Mutating a minibinder against a bacterial L,D-transpeptidase

The target is a bacterial L,D-transpeptidase: MDYETQEPQGTIVVDARHRFLYHVGGKGKATRYGTSVGKAGKTWSGEAVIGRMAKWPVWVPTPEHLAEIPNLAKHIHGMPGGPSNPMGARALYLYQGDVDTVYRIHGTHDIKLIGRTATAGCFGLLNIDVIHLYDQVEIGTRVVVLPP

The starting binder, our first working design: SDDDEEEEENEKFINKVMMEFEDELFRAIYAYDAKKVKELVEVFKVLFKLFKPYPVGQMRFKNLKGLLLYAIEKIVPDNPEVVSLLKEIIDLIN

Every structure and binding verdict here is a computed prediction, not a measurement.

1. Q: Binder M19, in helix 1, rests against the target's W56 and G81. Is M19Q predicted to be enhancing, neutral or detrimental for affinity? A: Strongly detrimental. The model finds no reliable placement for the mutant. Glutamine is about as long as methionine, but its polar amide probably makes a poor partner for the tryptophan ring.

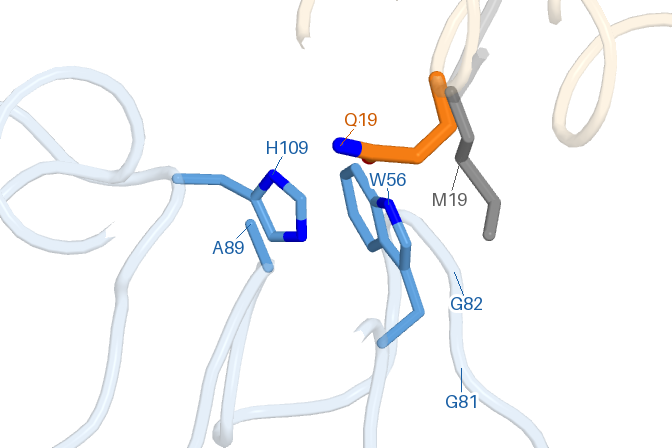
M19Q, with the old side chain in gray, the new one in orange, and target residues including W56 and G81 in blue. In every panel, a dashed line is a polar contact in that particular model; some don't hold up in repeat predictions, and the text doesn't count them.

2. Q: Binder I75, in helix 3, touches the target's I128. If I75F were built, would it outbind the working design? A: Probably not; it is predicted to fall far short. No convincing complex emerges, perhaps because the rigid ring is too bulky for the space beside I128.

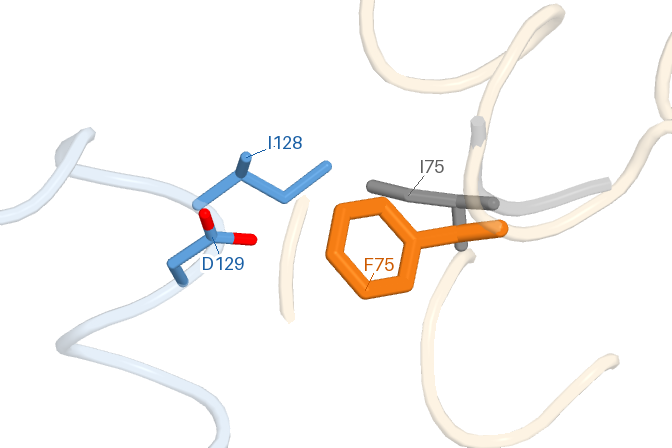
I75F beside target residues I128 and D129.

3. Q: Binder D23, in helix 1, hydrogen-bonds to the target's W56 and forms a salt bridge with its R90. What happens to affinity with D23H? A: Predicted affinity falls sharply, and the binding mode becomes uncertain. Histidine is larger and lacks the negative charge, so it likely gives up the pairing with arginine.

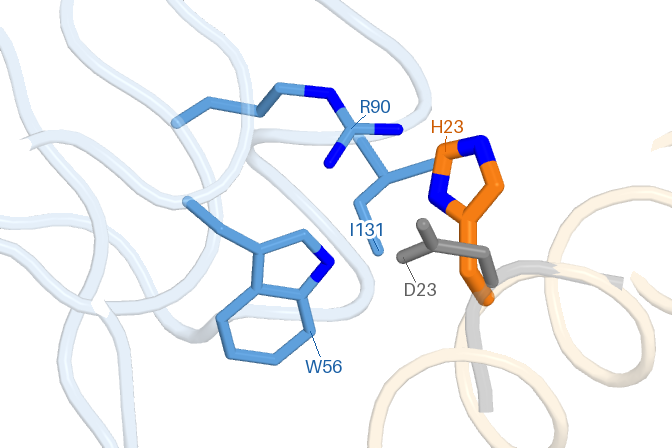
D23H with target residues W56, R90 and I131.

4. Q: Binder N63, in helix 3, only grazes the target's H109. Does N63S help binding, hurt it or make no difference? A: It is predicted to hurt badly, leaving no dependable docked structure. The slight original contact does not explain so large a loss.

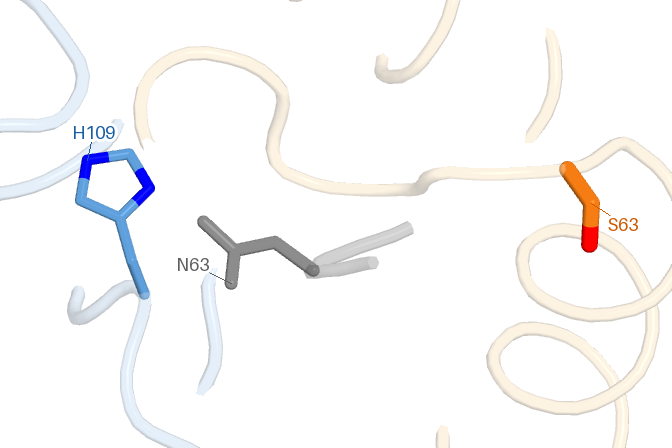
N63S near target residue H109.

5. Q: Binder F26, in helix 1, lies against the target's N127, I128 and I131. Would an F26Y mutant beat the working design? A: Most likely, yes; predicted binding improves, and F26Y joins the working design. Tyrosine keeps the same partners. Elsewhere, binder N63 and L67 settle against target H109, while binder Y30 stops packing against target D129 but keeps its hydrogen bond. The added hydroxyl shows no hydrogen bond to the target, so the gain may come from a small shift in how the binder sits.

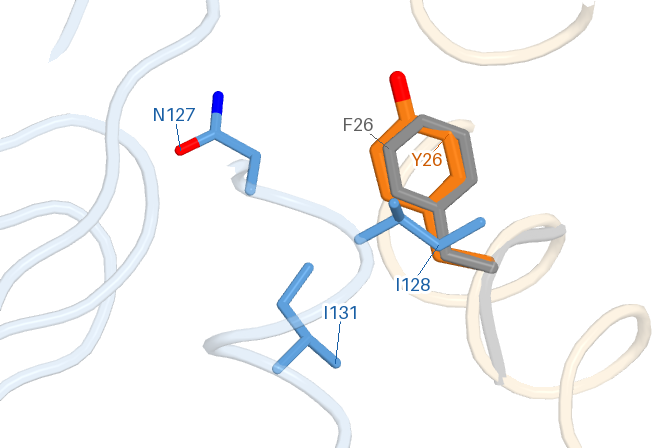
F26Y with target residues N127, I128 and I131.

6. Q: Binder Y30, in helix 1, contacts the target's I128 and H132 and hydrogen-bonds to its D129. How does affinity respond to Y30L? A: Modelled affinity drops steeply, and the mutant has no clear seat on the target. Leucine offers neither a ring nor a hydroxyl, so hydrophobicity alone seems insufficient here.

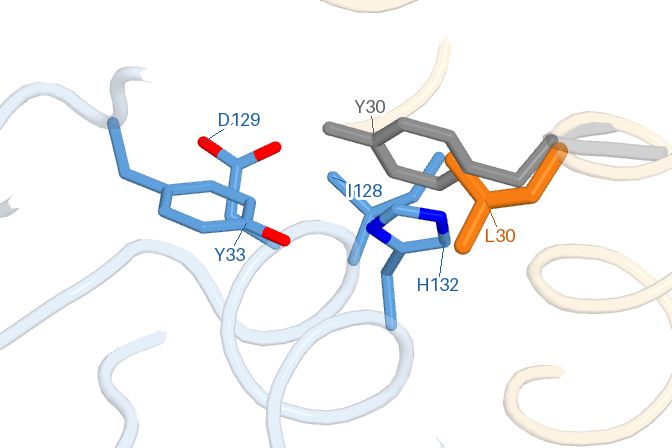
Y30L among target residues Y33, I128, D129 and H132.

7. Q: Back at binder M19, which leans on target W56 and G81, is M19K enhancing, neutral or detrimental? A: Heavily detrimental in the prediction, with no trustworthy bound arrangement. Lysine and glutamine both fare badly, which suggests that this spot wants a nonpolar tip on its long, flexible side chain.

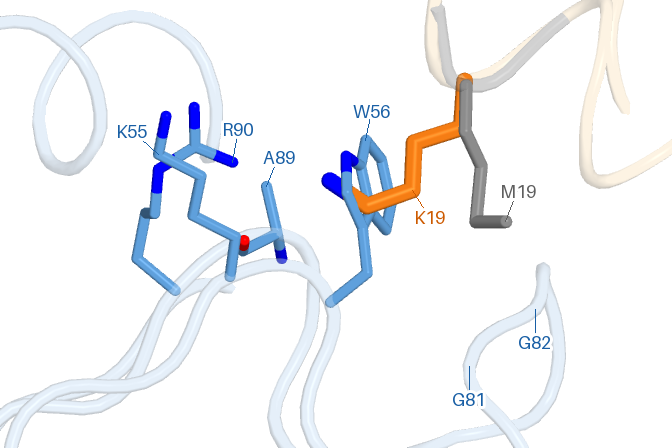
M19K with target residues including K55, W56, G81 and R90.

8. Q: Binder Y30 meets target I128 and H132, and Y30F removes just the hydroxyl that bonds to target D129. Would this mutant bind better than the working design? A: Probably not; it is expected to trail by a wide margin. The model cannot settle on a complex even with the ring retained, which points to the hydrogen bond as an important anchor.

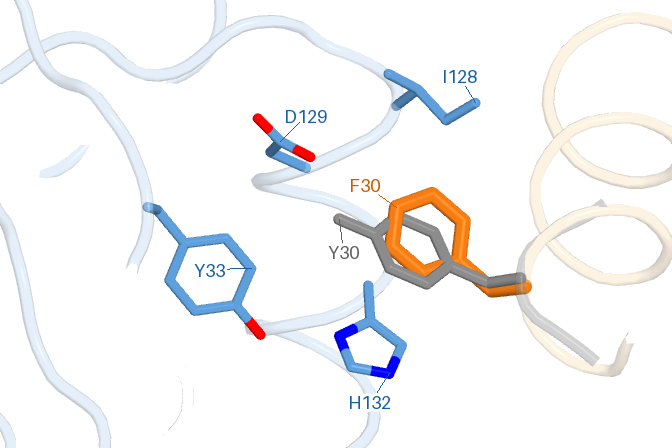
Y30F among target residues Y33, I128, D129 and H132.

9. Q: Binder I75 makes a nonpolar contact with target I128. What does I75N do to affinity? A: Predicted affinity falls. N75 has no lasting contact with the target, binder L67 leaves target H109, and binder Y70 loses both its contact with target I128 and its hydrogen bond to D129. A small polar residue here probably loosens the neighbouring stretch of helix 3.

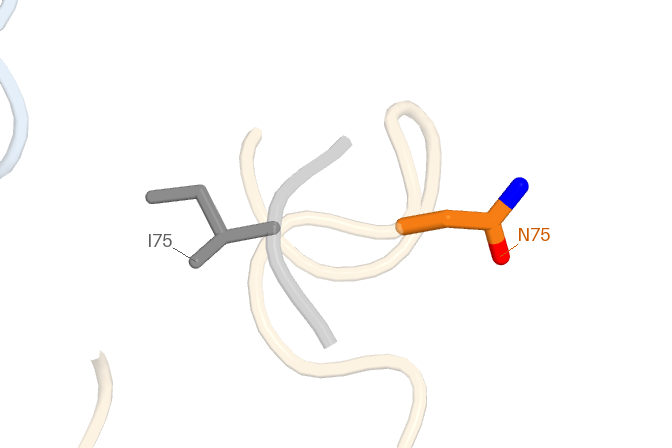
Close-up of I75N in the binder.

10. Q: Binder I29, in helix 1, also presses on target I128. How should I29V be classed: enhancing, neutral or detrimental? A: Severely detrimental to computed binding, and the mutant's placement is unresolved. Valine is only one carbon smaller, so the contact may depend on isoleucine's exact reach and shape.

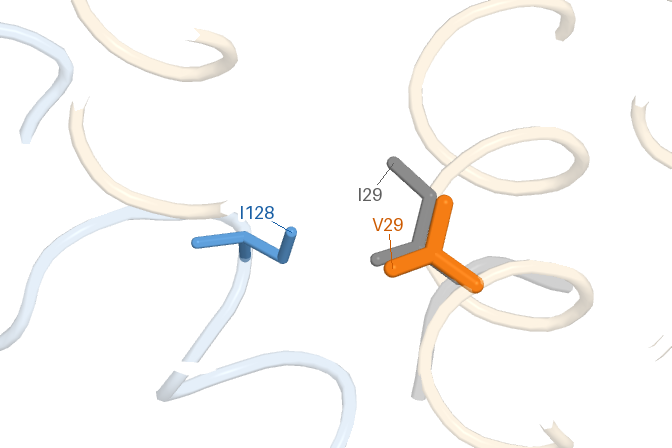
I29V beside target residue I128.

11. Q: Binder Y26 covers the target's N127, I128 and I131. If we made Y26E, would it overtake the working design? A: Probably not; the prediction puts it far behind, without a credible binding mode. Glutamate likely suffers twice, removing a broad ring and bringing a charge up against nonpolar isoleucines.

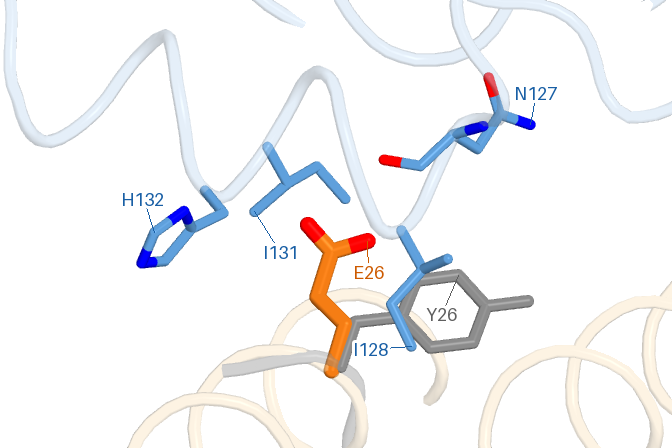
Y26E with target residues N127, I128, I131 and H132.

12. Q: Y26K puts a positive charge in place of that same binder ring over target N127, I128 and I131. Where does affinity go? A: Far down, according to the model, which cannot place the mutant reliably. With both charges disfavored and both phenylalanine and tyrosine accepted, the patch appears to want an uncharged aromatic surface.

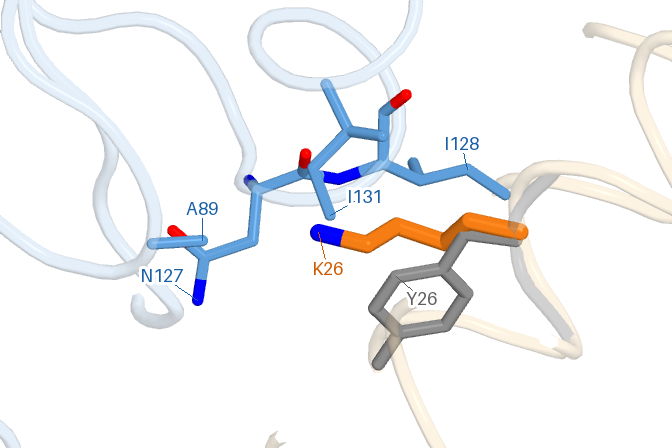
Y26K with target residues A89, N127, I128 and I131.

13. Q: I29L keeps the size of binder I29, which touches target I128, but moves its branch point. Is that favorable, neutral or unfavorable? A: Very unfavorable for predicted binding, with no well-defined complex. Together with I29V, this suggests that shape matters here, whether for meeting I128 or for the binder's own packing.

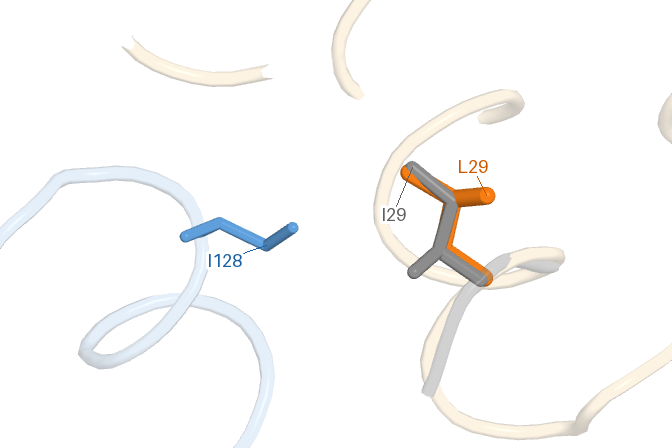
I29L beside target residue I128.

14. Q: I75L makes the same swap at binder I75, another neighbour of target I128. Would it outdo the working design? A: Probably not; they are predicted to be about even, so I75 stays. Leucine still reaches I128, and binder Y30 regains its packing against target D129. Position 75 seems to accept a medium aliphatic side chain with either branching, while disfavoring a ring or an amide.

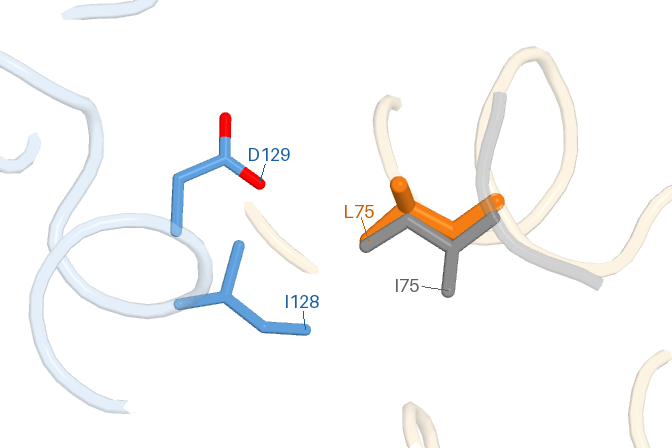
I75L near target residues I128 and D129.

15. Q: Binder E22, in helix 1, just brushes the target's W56. What happens to affinity when E22W is introduced? A: Computed affinity plunges, and the bound geometry is left in doubt. The faint original contact offers little explanation, though a bulky indole might crowd the area around W56.

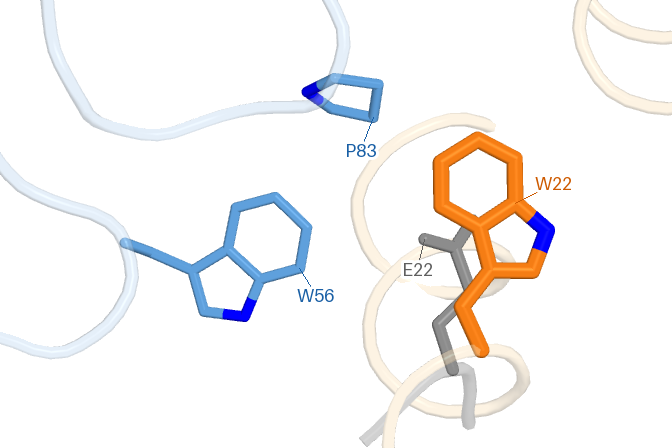
E22W with target residues W56 and P83.

16. Q: Binder Y70, in helix 3, lies across the target's I111, L126, I128 and D129, hydrogen-bonding to the last. Is Y70Q enhancing, neutral or detrimental? A: About neutral in the prediction, and the working design keeps Y70. Glutamine holds on to I111 and L126 but loses I128 and D129, while binder E22 gains contact with target W56. Either the lost interactions contribute little or the new one offsets them.

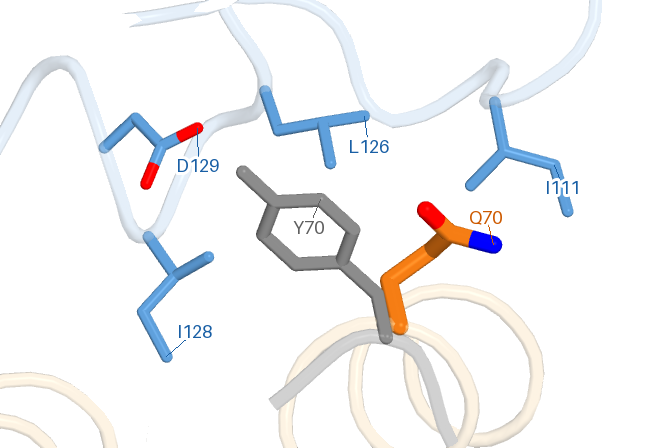
Y70Q with target residues I111, L126, I128 and D129.

17. Q: Binder V56, in helix 3, makes only glancing contact with target P83. Would a V56G mutant beat the working design? A: Most likely, yes, and by a large predicted margin, so V56G is carried forward. Glycine itself has no persistent target contact. However, binder N15 gains a hydrogen bond to the backbone of target G81, and binder E22 now rests on target W56, although binder L67 parts from target H109. Removing the side chain may let helix 1 sit more snugly against the target.

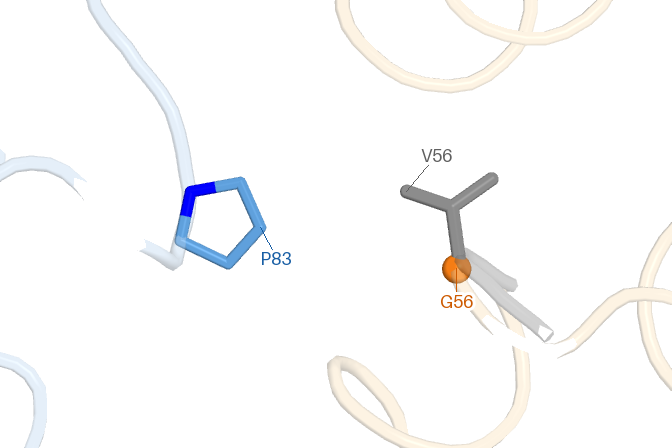
V56G near target residue P83.

18. Q: Binder E22 now lies against target W56. How does affinity change with E22D? A: Predicted affinity falls, so E22 stays. Aspartate keeps the charge but is one methylene shorter and scarcely reaches W56. Taken with E22W, this suggests that the position needs reach without much bulk.

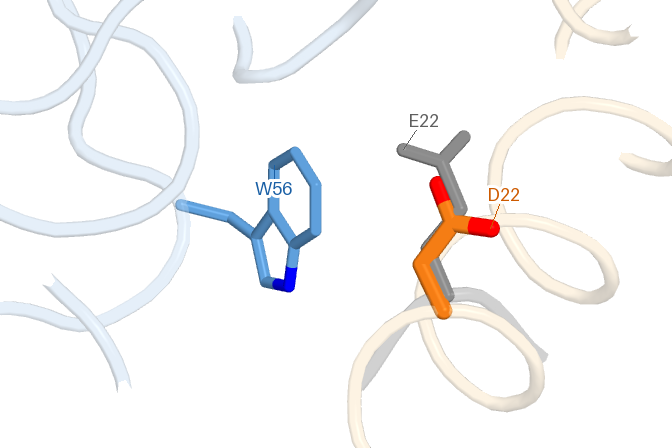
E22D beside target residue W56.

The best design overall carries F26Y and V56G and is predicted to bind far better than the start, with a confidently modelled interface: SDDDEEEEENEKFINKVMMEFEDELYRAIYAYDAKKVKELVEVFKVLFKLFKPYPGGQMRFKNLKGLLLYAIEKIVPDNPEVVSLLKEIIDLIN

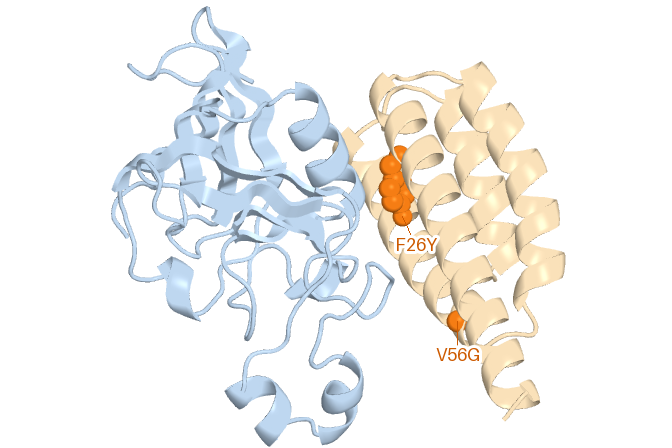
The final complex, with the target in pale blue, the binder in pale orange and the changes F26Y and V56G as orange spheres.

So what does this target want from a binder? The predictions favor a close nonpolar fit around target I128, supplied by binder Y26, I29, Y30 and I75. Position 26 does best with an aromatic ring, tyrosine ahead of phenylalanine. Position 29 prefers isoleucine even to its close relatives, whereas 75 takes isoleucine or leucine. Position 30 favors tyrosine, probably for its hydrogen bond to target D129. Binder Y70 shares this patch but can give way to glutamine.

Around target W56, the predictions favor a nonpolar methionine at binder position 19, the reach of glutamate at 22, and an aspartate at 23 that can pair with target R90. In the binder's helix 3, they favor keeping N63 and placing glycine at 56, where the benefit appears to be indirect.

The changes to avoid in the binder, by the same predictions, are polar or charged tips at 19, a bulky or shortened side chain at 22, loss of the acid at 23, charge at 26, reshaping at 29, loss of the hydroxyl at 30, serine at 63, and a ring or amide at 75.